User: The target is glycine cleavage system protein H from an unclassified Hahella: MSGTLSTLKYYSCHEWVRILASFAIVGVTEFVSGLKGAIKLSCDVDYNKVYVTGEQIGTLETQSGEALPFYIPVSGYIVAVNNHPSIDAGNPYGDGWLLIVKILEESDIAKLMTELEYDKTFRHTPMFAYA

The starting design is a 74-residue minibinder: MDKVEKLAKRIKKTFKEFLESDDPDDLKAAFLEIILELSRALADSDDDDDEDVIAEMIDYVSEMEDLIEEKLRR

Where do they meet?

Advisor: The binder's second and third helices lie against target strands carrying hydrophobic Leu20, Phe23, Ile25 and Ile100 and charged Arg18 and Lys102. Target loops add Ala21, Ser22 and the stretch from Asn91 to Trp97. All structures and binding outcomes here are model predictions, not measurements.

User: What do S62N and E65D do? Binder Ser62 grazes target Ala21, while Glu65 touches Ala21, hydrogen-bonds to Ser22's side chain and backbone, and pairs with Lys102.

Advisor: The design is predicted to bind more weakly. Asp65 keeps the salt bridge but loses Ala21 and the Ser22 backbone bond, perhaps through shorter reach. The start remains the working design.

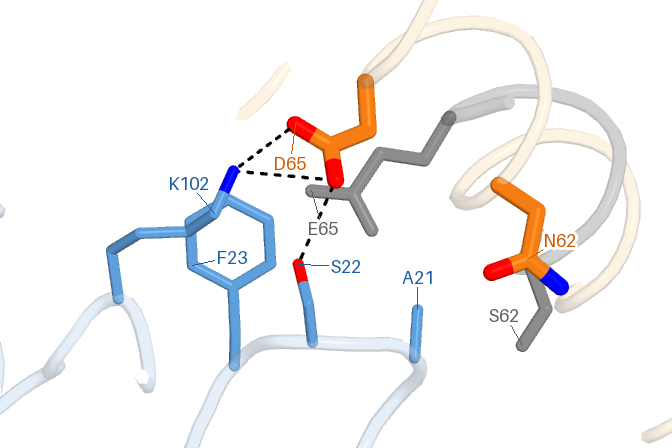
S62N and E65D near target Ala21, Ser22 and Lys102, with old side chains gray, new ones orange and target residues blue. Here and below, any dashes link polar atoms that lie close in one sampled model; the text goes by what most predictions agree on, which may be fewer bonds.

User: And L36R, L38I and A43M? Leu36 rests on target Trp97 and Ile100, Leu38 on Leu20, and Ala43 on Tyr93.

Advisor: The modelled interaction gets much weaker, and no reliable pose emerges. Arginine in a hydrophobic contact is a plausible cause, though the replacements cannot be separated.

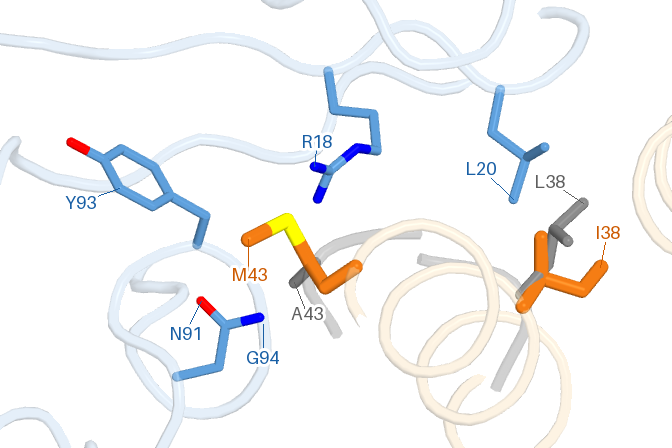
L38I and A43M near target Leu20 and Tyr93.

User: What about S39N and D44E? Ser39 hydrogen-bonds to target Arg18, and Asp44 brushes Asn91.

Advisor: The score is essentially unchanged, so neither is kept. Asn39 still bonds to Arg18 and reaches target Ile25 and the Tyr93 and Gly94 backbone. Lost hydrophobic contacts elsewhere may offset that.

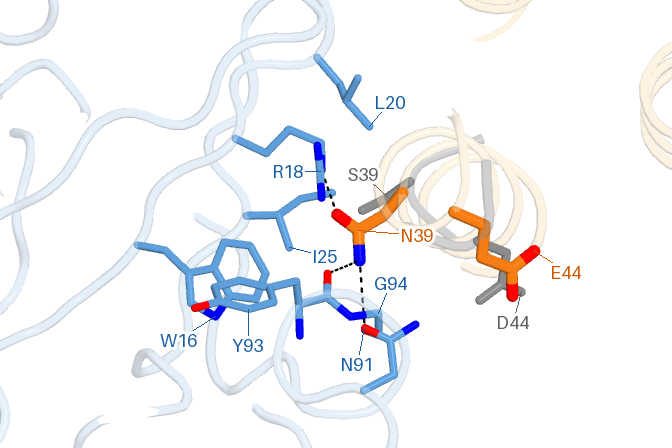
S39N and D44E near target Arg18, Asn91 and Gly94.

User: How do L32Y and E65V fare? Leu32 touches target Val79, and Glu65 holds Ser22 and Lys102.

Advisor: This design is far inferior by the score, and its placement is uncertain. Valine cannot make glutamate's polar bonds, and tyrosine may crowd its site.

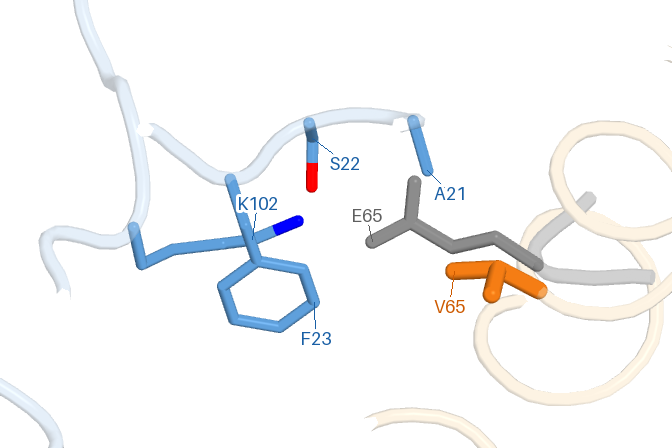
E65V, laid onto the earlier pose, near target Ser22 and Lys102.

User: Take D44H, D52N and V61A. Asp44 skims target Asn91, Val61 skims Ala21, and Asp52 has no regular partner.

Advisor: Predicted binding is weaker. His44 settles against Asn91, but binder Phe31 and Glu65 leave Ala21, and Leu38 leaves Leu20. Trimming Val61 may remove support for that patch.

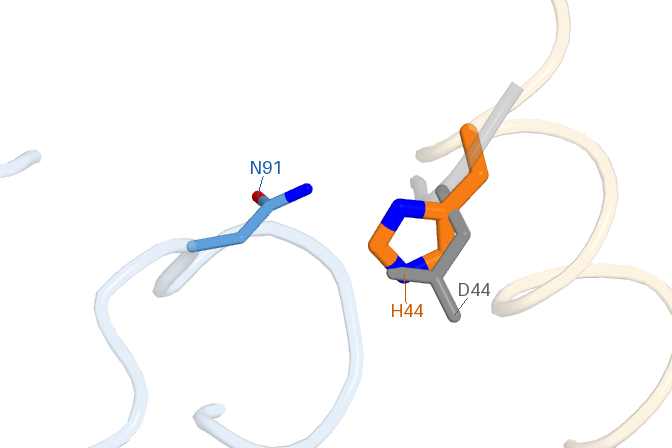
D44H beside target Asn91.

User: What happens with I35V and R40K? Ile35 lies on target Leu20 and Ile25, and Arg40 forms a salt bridge with Asp95.

Advisor: The modelled interaction holds about level, and the working design stays. Val35 retains Leu20 but loses Ile25, while Lys40 preserves the bridge and adds Gly94. Both keep the original chemistry, which probably explains the tolerance.

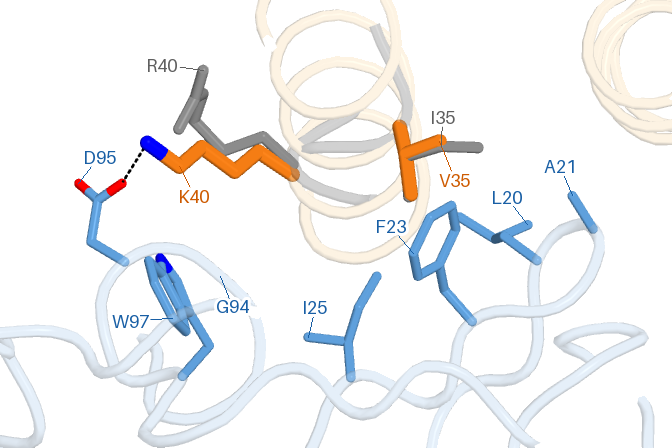
I35V and R40K near target Leu20, Ile25 and Asp95.

User: And D2T, S39N and A43G? Asp2 lacks a steady contact, Ser39 bonds to target Arg18, and Ala43 touches Tyr93.

Advisor: The design is predicted to bind more tightly and becomes the working design, with all three replacements. Asn39 keeps Arg18 and adds Ile25 and a bond to the Gly94 backbone. Gly43's backbone bonds to Asn91, while Thr2 makes no stable contact. Since S39N brought no gain alongside D44E, removing the methyl group at 43 may help the helix approach this loop, but that is not isolated.

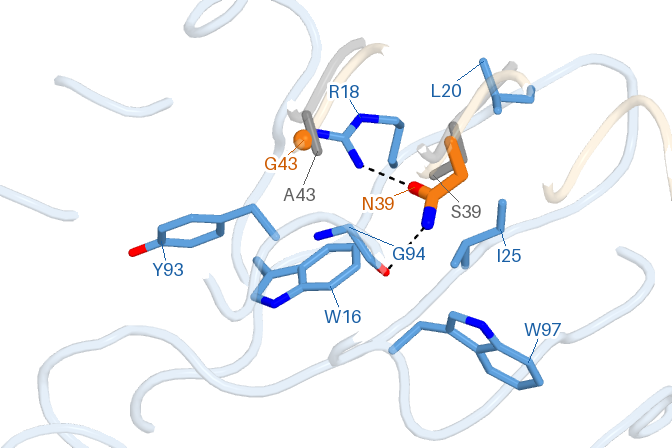
S39N and A43G near target Arg18, Tyr93 and Gly94.

User: What of S45A and S62L? Ser45 has no lasting target contact, and Ser62 grazes target Ala21.

Advisor: The modelled interaction gets weaker. Leu62 sits against Ala21 and other contacts are gained, so the contacts do not explain the decline.

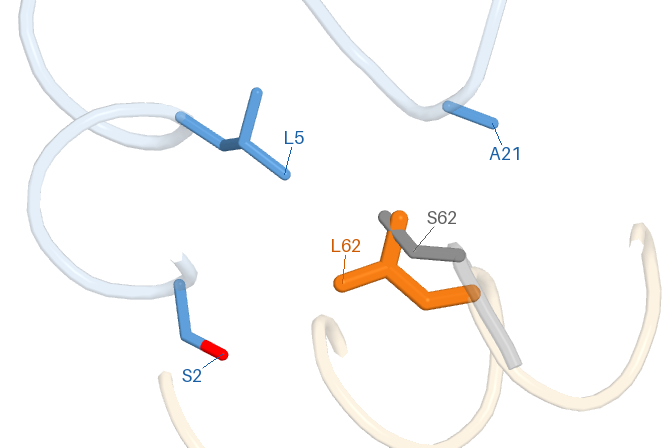
S62L near target Ala21 and Leu5.

User: How about F31L, I35Y and I54T? Phe31 covers target Ala21 and Phe23, Ile35 now touches Leu20 and Phe23, and Ile54 brushes Thr4.

Advisor: Binding is predicted to be much weaker. Leu31 loses both partners, Tyr35 keeps only Phe23, and Thr54 meets target Leu5. Binder Glu65 also loses its salt bridge. Reshaping the hydrophobic center probably disturbs its surroundings.

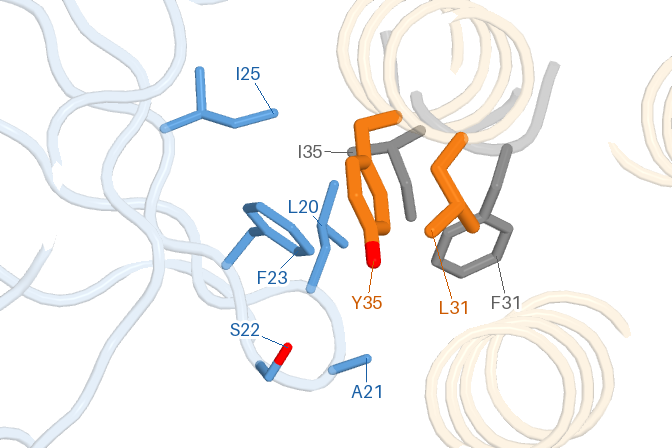
F31L and I35Y near target Leu20, Ala21 and Phe23.

User: Consider L36M, D44Y and E69S. Leu36 rests on target Trp97 and Ile100, Asp44 skims Asn91, and Glu69 pairs with Lys102.

Advisor: By the score it is roughly a tie, and none is adopted. Met36 keeps leucine's partners. Tyr44 spreads over Asn91, Gly94 and Asp95, bonding to the Asp95 backbone, which may compensate for the salt bridge Ser69 cannot make.

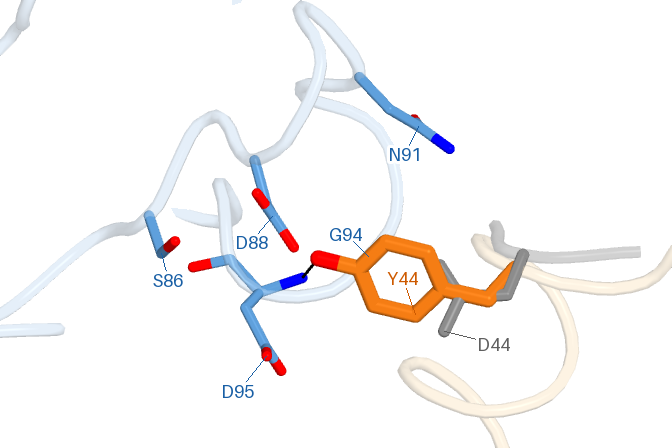
D44Y near target Asn91, Gly94 and Asp95.

User: And F31I, L38M and I58F? Phe31 covers target Ala21 and Phe23, Leu38 touches Leu20, and Ile58 lightly meets Thr7 and Leu20.

Advisor: The modelled interaction weakens sharply. Met38 keeps Leu20 and Phe58 presses on Thr7 and Leu20, but Ile31 loses Ala21 and binder Glu69 loses its bridge. The added contact at 58 may not make up for the missing ring at 31.

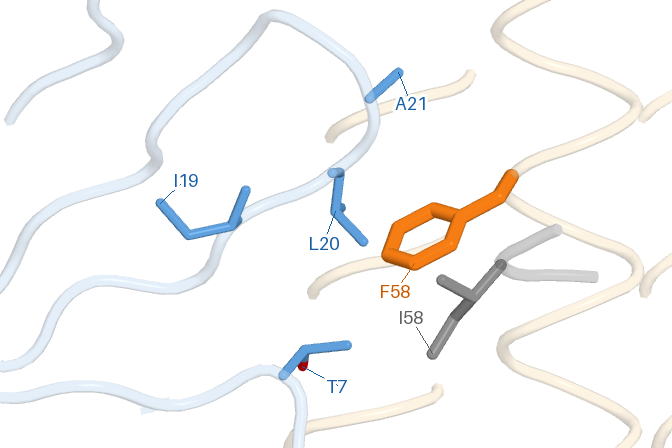
I58F near target Thr7 and Leu20.

User: What do I35V, E51R and S62Y do? Ile35 lies on target Leu20 and Phe23, Glu51 brushes Gly3 and Thr4, and Ser62 grazes Ala21.

Advisor: The result is far inferior by the score. Val35 keeps its partners and adds Ile25. Tyr62 meets Ala21, while binder Phe31 leaves it and Glu69's bridge breaks. Valine was tolerated earlier, so tyrosine's bulk or the charge reversal at 51 seems likelier to be responsible.

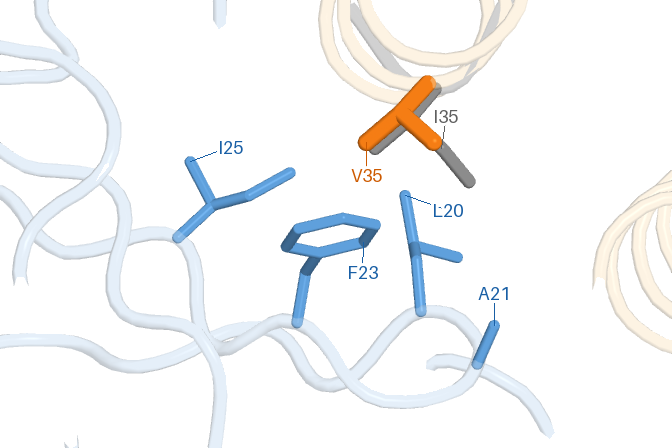
I35V near target Leu20, Phe23 and Ile25.

User: What about E65D with R74Q? Glu65 engages target Ala21, Ser22 and Lys102, and Arg74 has no regular partner.

Advisor: The design is predicted to bind more weakly. Asp65 again keeps Lys102 but loses Ala21 and the Ser22 backbone bond. With Gln74 making no stable contact, the shortened acid is the likely cause.

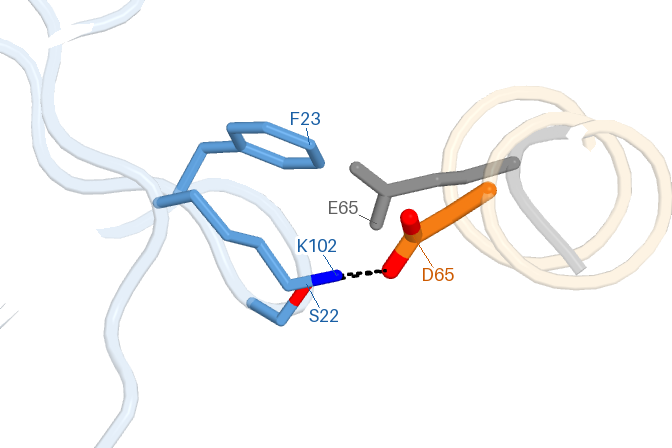
E65D, with the old binder laid onto the new pose, near target Ser22 and Lys102.

User: How do I35W, D47Y and E51K fare? Ile35 touches target Leu20 and Phe23, while Asp47 and Glu51 skim the target's N-terminus.

Advisor: Predicted binding drops steeply. Trp35 adds Ile25 and a bond to the Leu20 backbone, but the binder shifts, and its Leu32 and Leu36 leave target Ile100. Tyr47 and Lys51 have no steady partners. The large ring may pry the helix away.

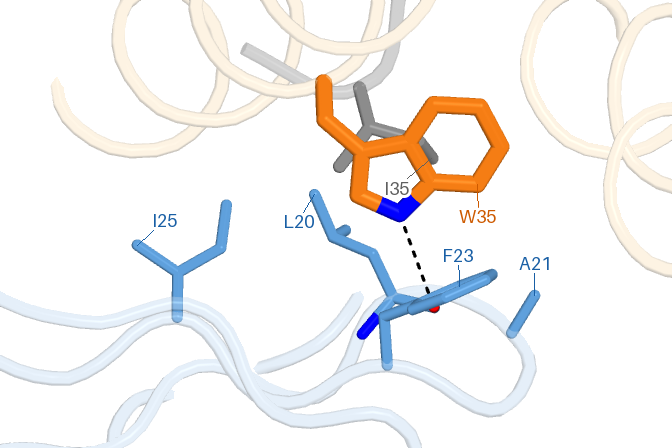
I35W near target Leu20, Phe23 and Ile25.

User: And L42M with D46K? Leu42 leans on target Arg18, and Asp46 has no lasting contact.

Advisor: The modelled interaction gets stronger, and both replacements join the working design. Met42 touches Leu20 as well as Arg18, plausibly because its flexible chain reaches farther. Lys46 finds no stable partner, though its charge could contribute in this acidic binder loop.

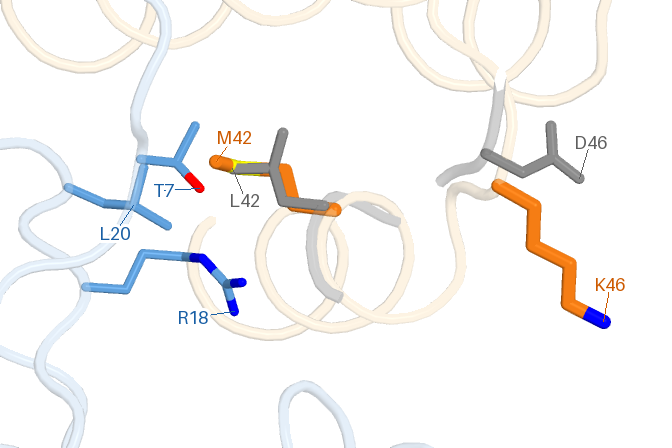
L42M and D46K with target Arg18 and Leu20.

User: Take I58Y, S62M and E69N. Ile58 brushes target Leu20, Ser62 grazes Ala21, and Glu69 pairs with Lys102.

Advisor: This design is predicted to bind far more weakly. Tyr58 meets Leu5 and Leu20, and Met62 meets Ala21, but Asn69 loses the bridge. Binder Phe31 leaves Ala21 and Ile35 leaves Phe23, suggesting that bulk on the third helix disturbs the second.

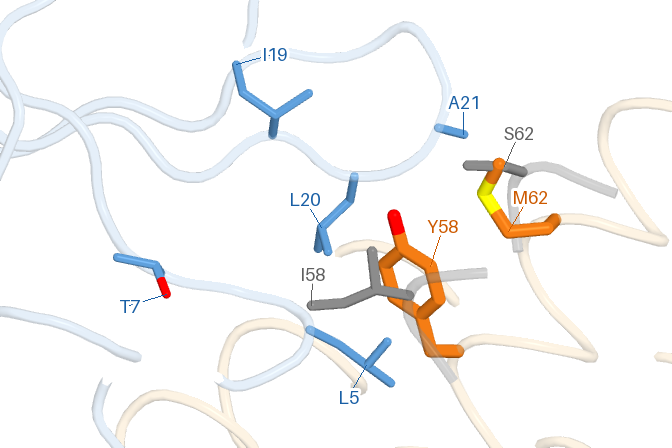
I58Y and S62M near target Leu5, Leu20 and Ala21.

User: What of D48P, I58S and E65D? Asp48 lacks a steady contact, Ile58 brushes target Leu20, and Glu65 holds Ser22 and Lys102.

Advisor: By the score, it is much inferior. Asp65 keeps glutamate's contacts this time, though binder Phe31 leaves Ala21 and Leu32 leaves Ile100. Proline or the loss of hydrophobic Ile58 could also unsettle the third helix.

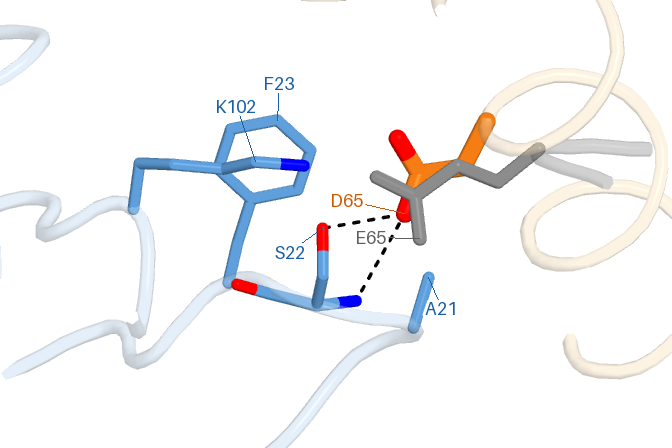
E65D near target Ala21, Ser22 and Lys102.

User: And F31L with S62N? Phe31 covers target Ala21 and Phe23, and Ser62 grazes Ala21.

Advisor: The modelled interaction gets weaker. Leu31 retains only Phe23, Asn62 stays marginal, and binder Leu32 and Ile35 lose Ile100 and Leu20, respectively. Leucine probably covers this patch less well than phenylalanine.

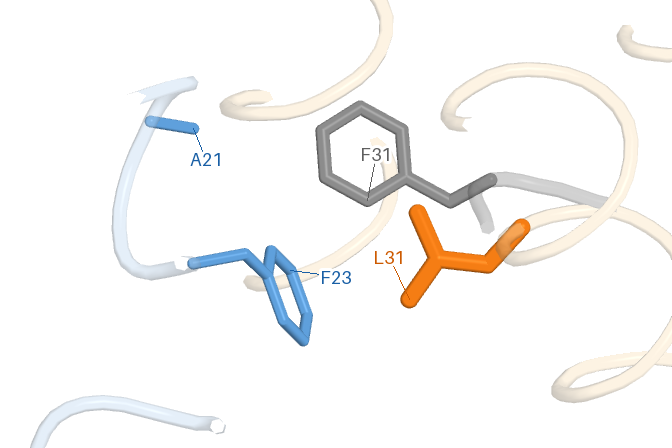
F31L near target Ala21 and Phe23.

User: Which design is best overall?

Advisor: The one carrying D2T, S39N, L42M, A43G and D46K has a confidently modelled interface and is predicted to bind more tightly than the start: MTKVEKLAKRIKKTFKEFLESDDPDDLKAAFLEIILELNRAMGDSKDDDDEDVIAEMIDYVSEMEDLIEEKLRR

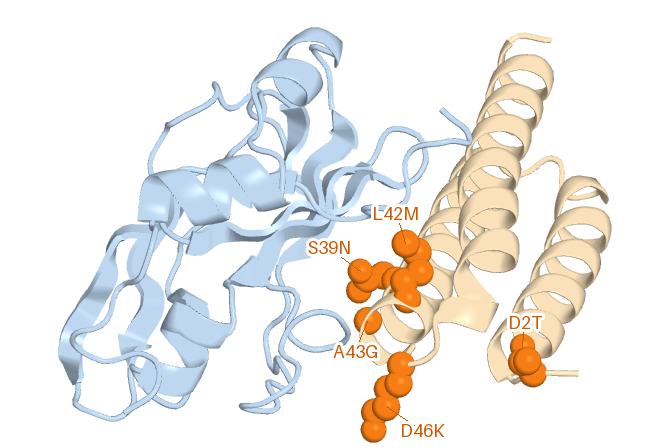
The final complex, with the target pale blue, the binder pale orange and side chains that differ from the start as orange spheres.

User: What does this target want from a binder?

Advisor: The predictions favor a hydrophobic second helix: phenylalanine at 31 over target Ala21 and Phe23, and medium aliphatic side chains at 32, 35, 36 and 38 against Leu20, Phe23, Ile25, Trp97 and Ile100. Methionine at 42 spans target Arg18 and Leu20.

Around that center, they favor asparagine at 39 for target Arg18 and Gly94, a positive charge at 40 for Asp95, and glycine at 43 beside Asn91. Glutamate at 65 suits target Ser22 and Lys102, while the one at 69 appears more negotiable.

They disfavor losing the ring at 31, aromatics at 35 or 58, enlarging Ser62, shortening Glu65 and probably a charge at 36. These replacements all came in combinations, so individual effects are inferred, but extra contact generally fares poorly when it displaces the hydrophobic center.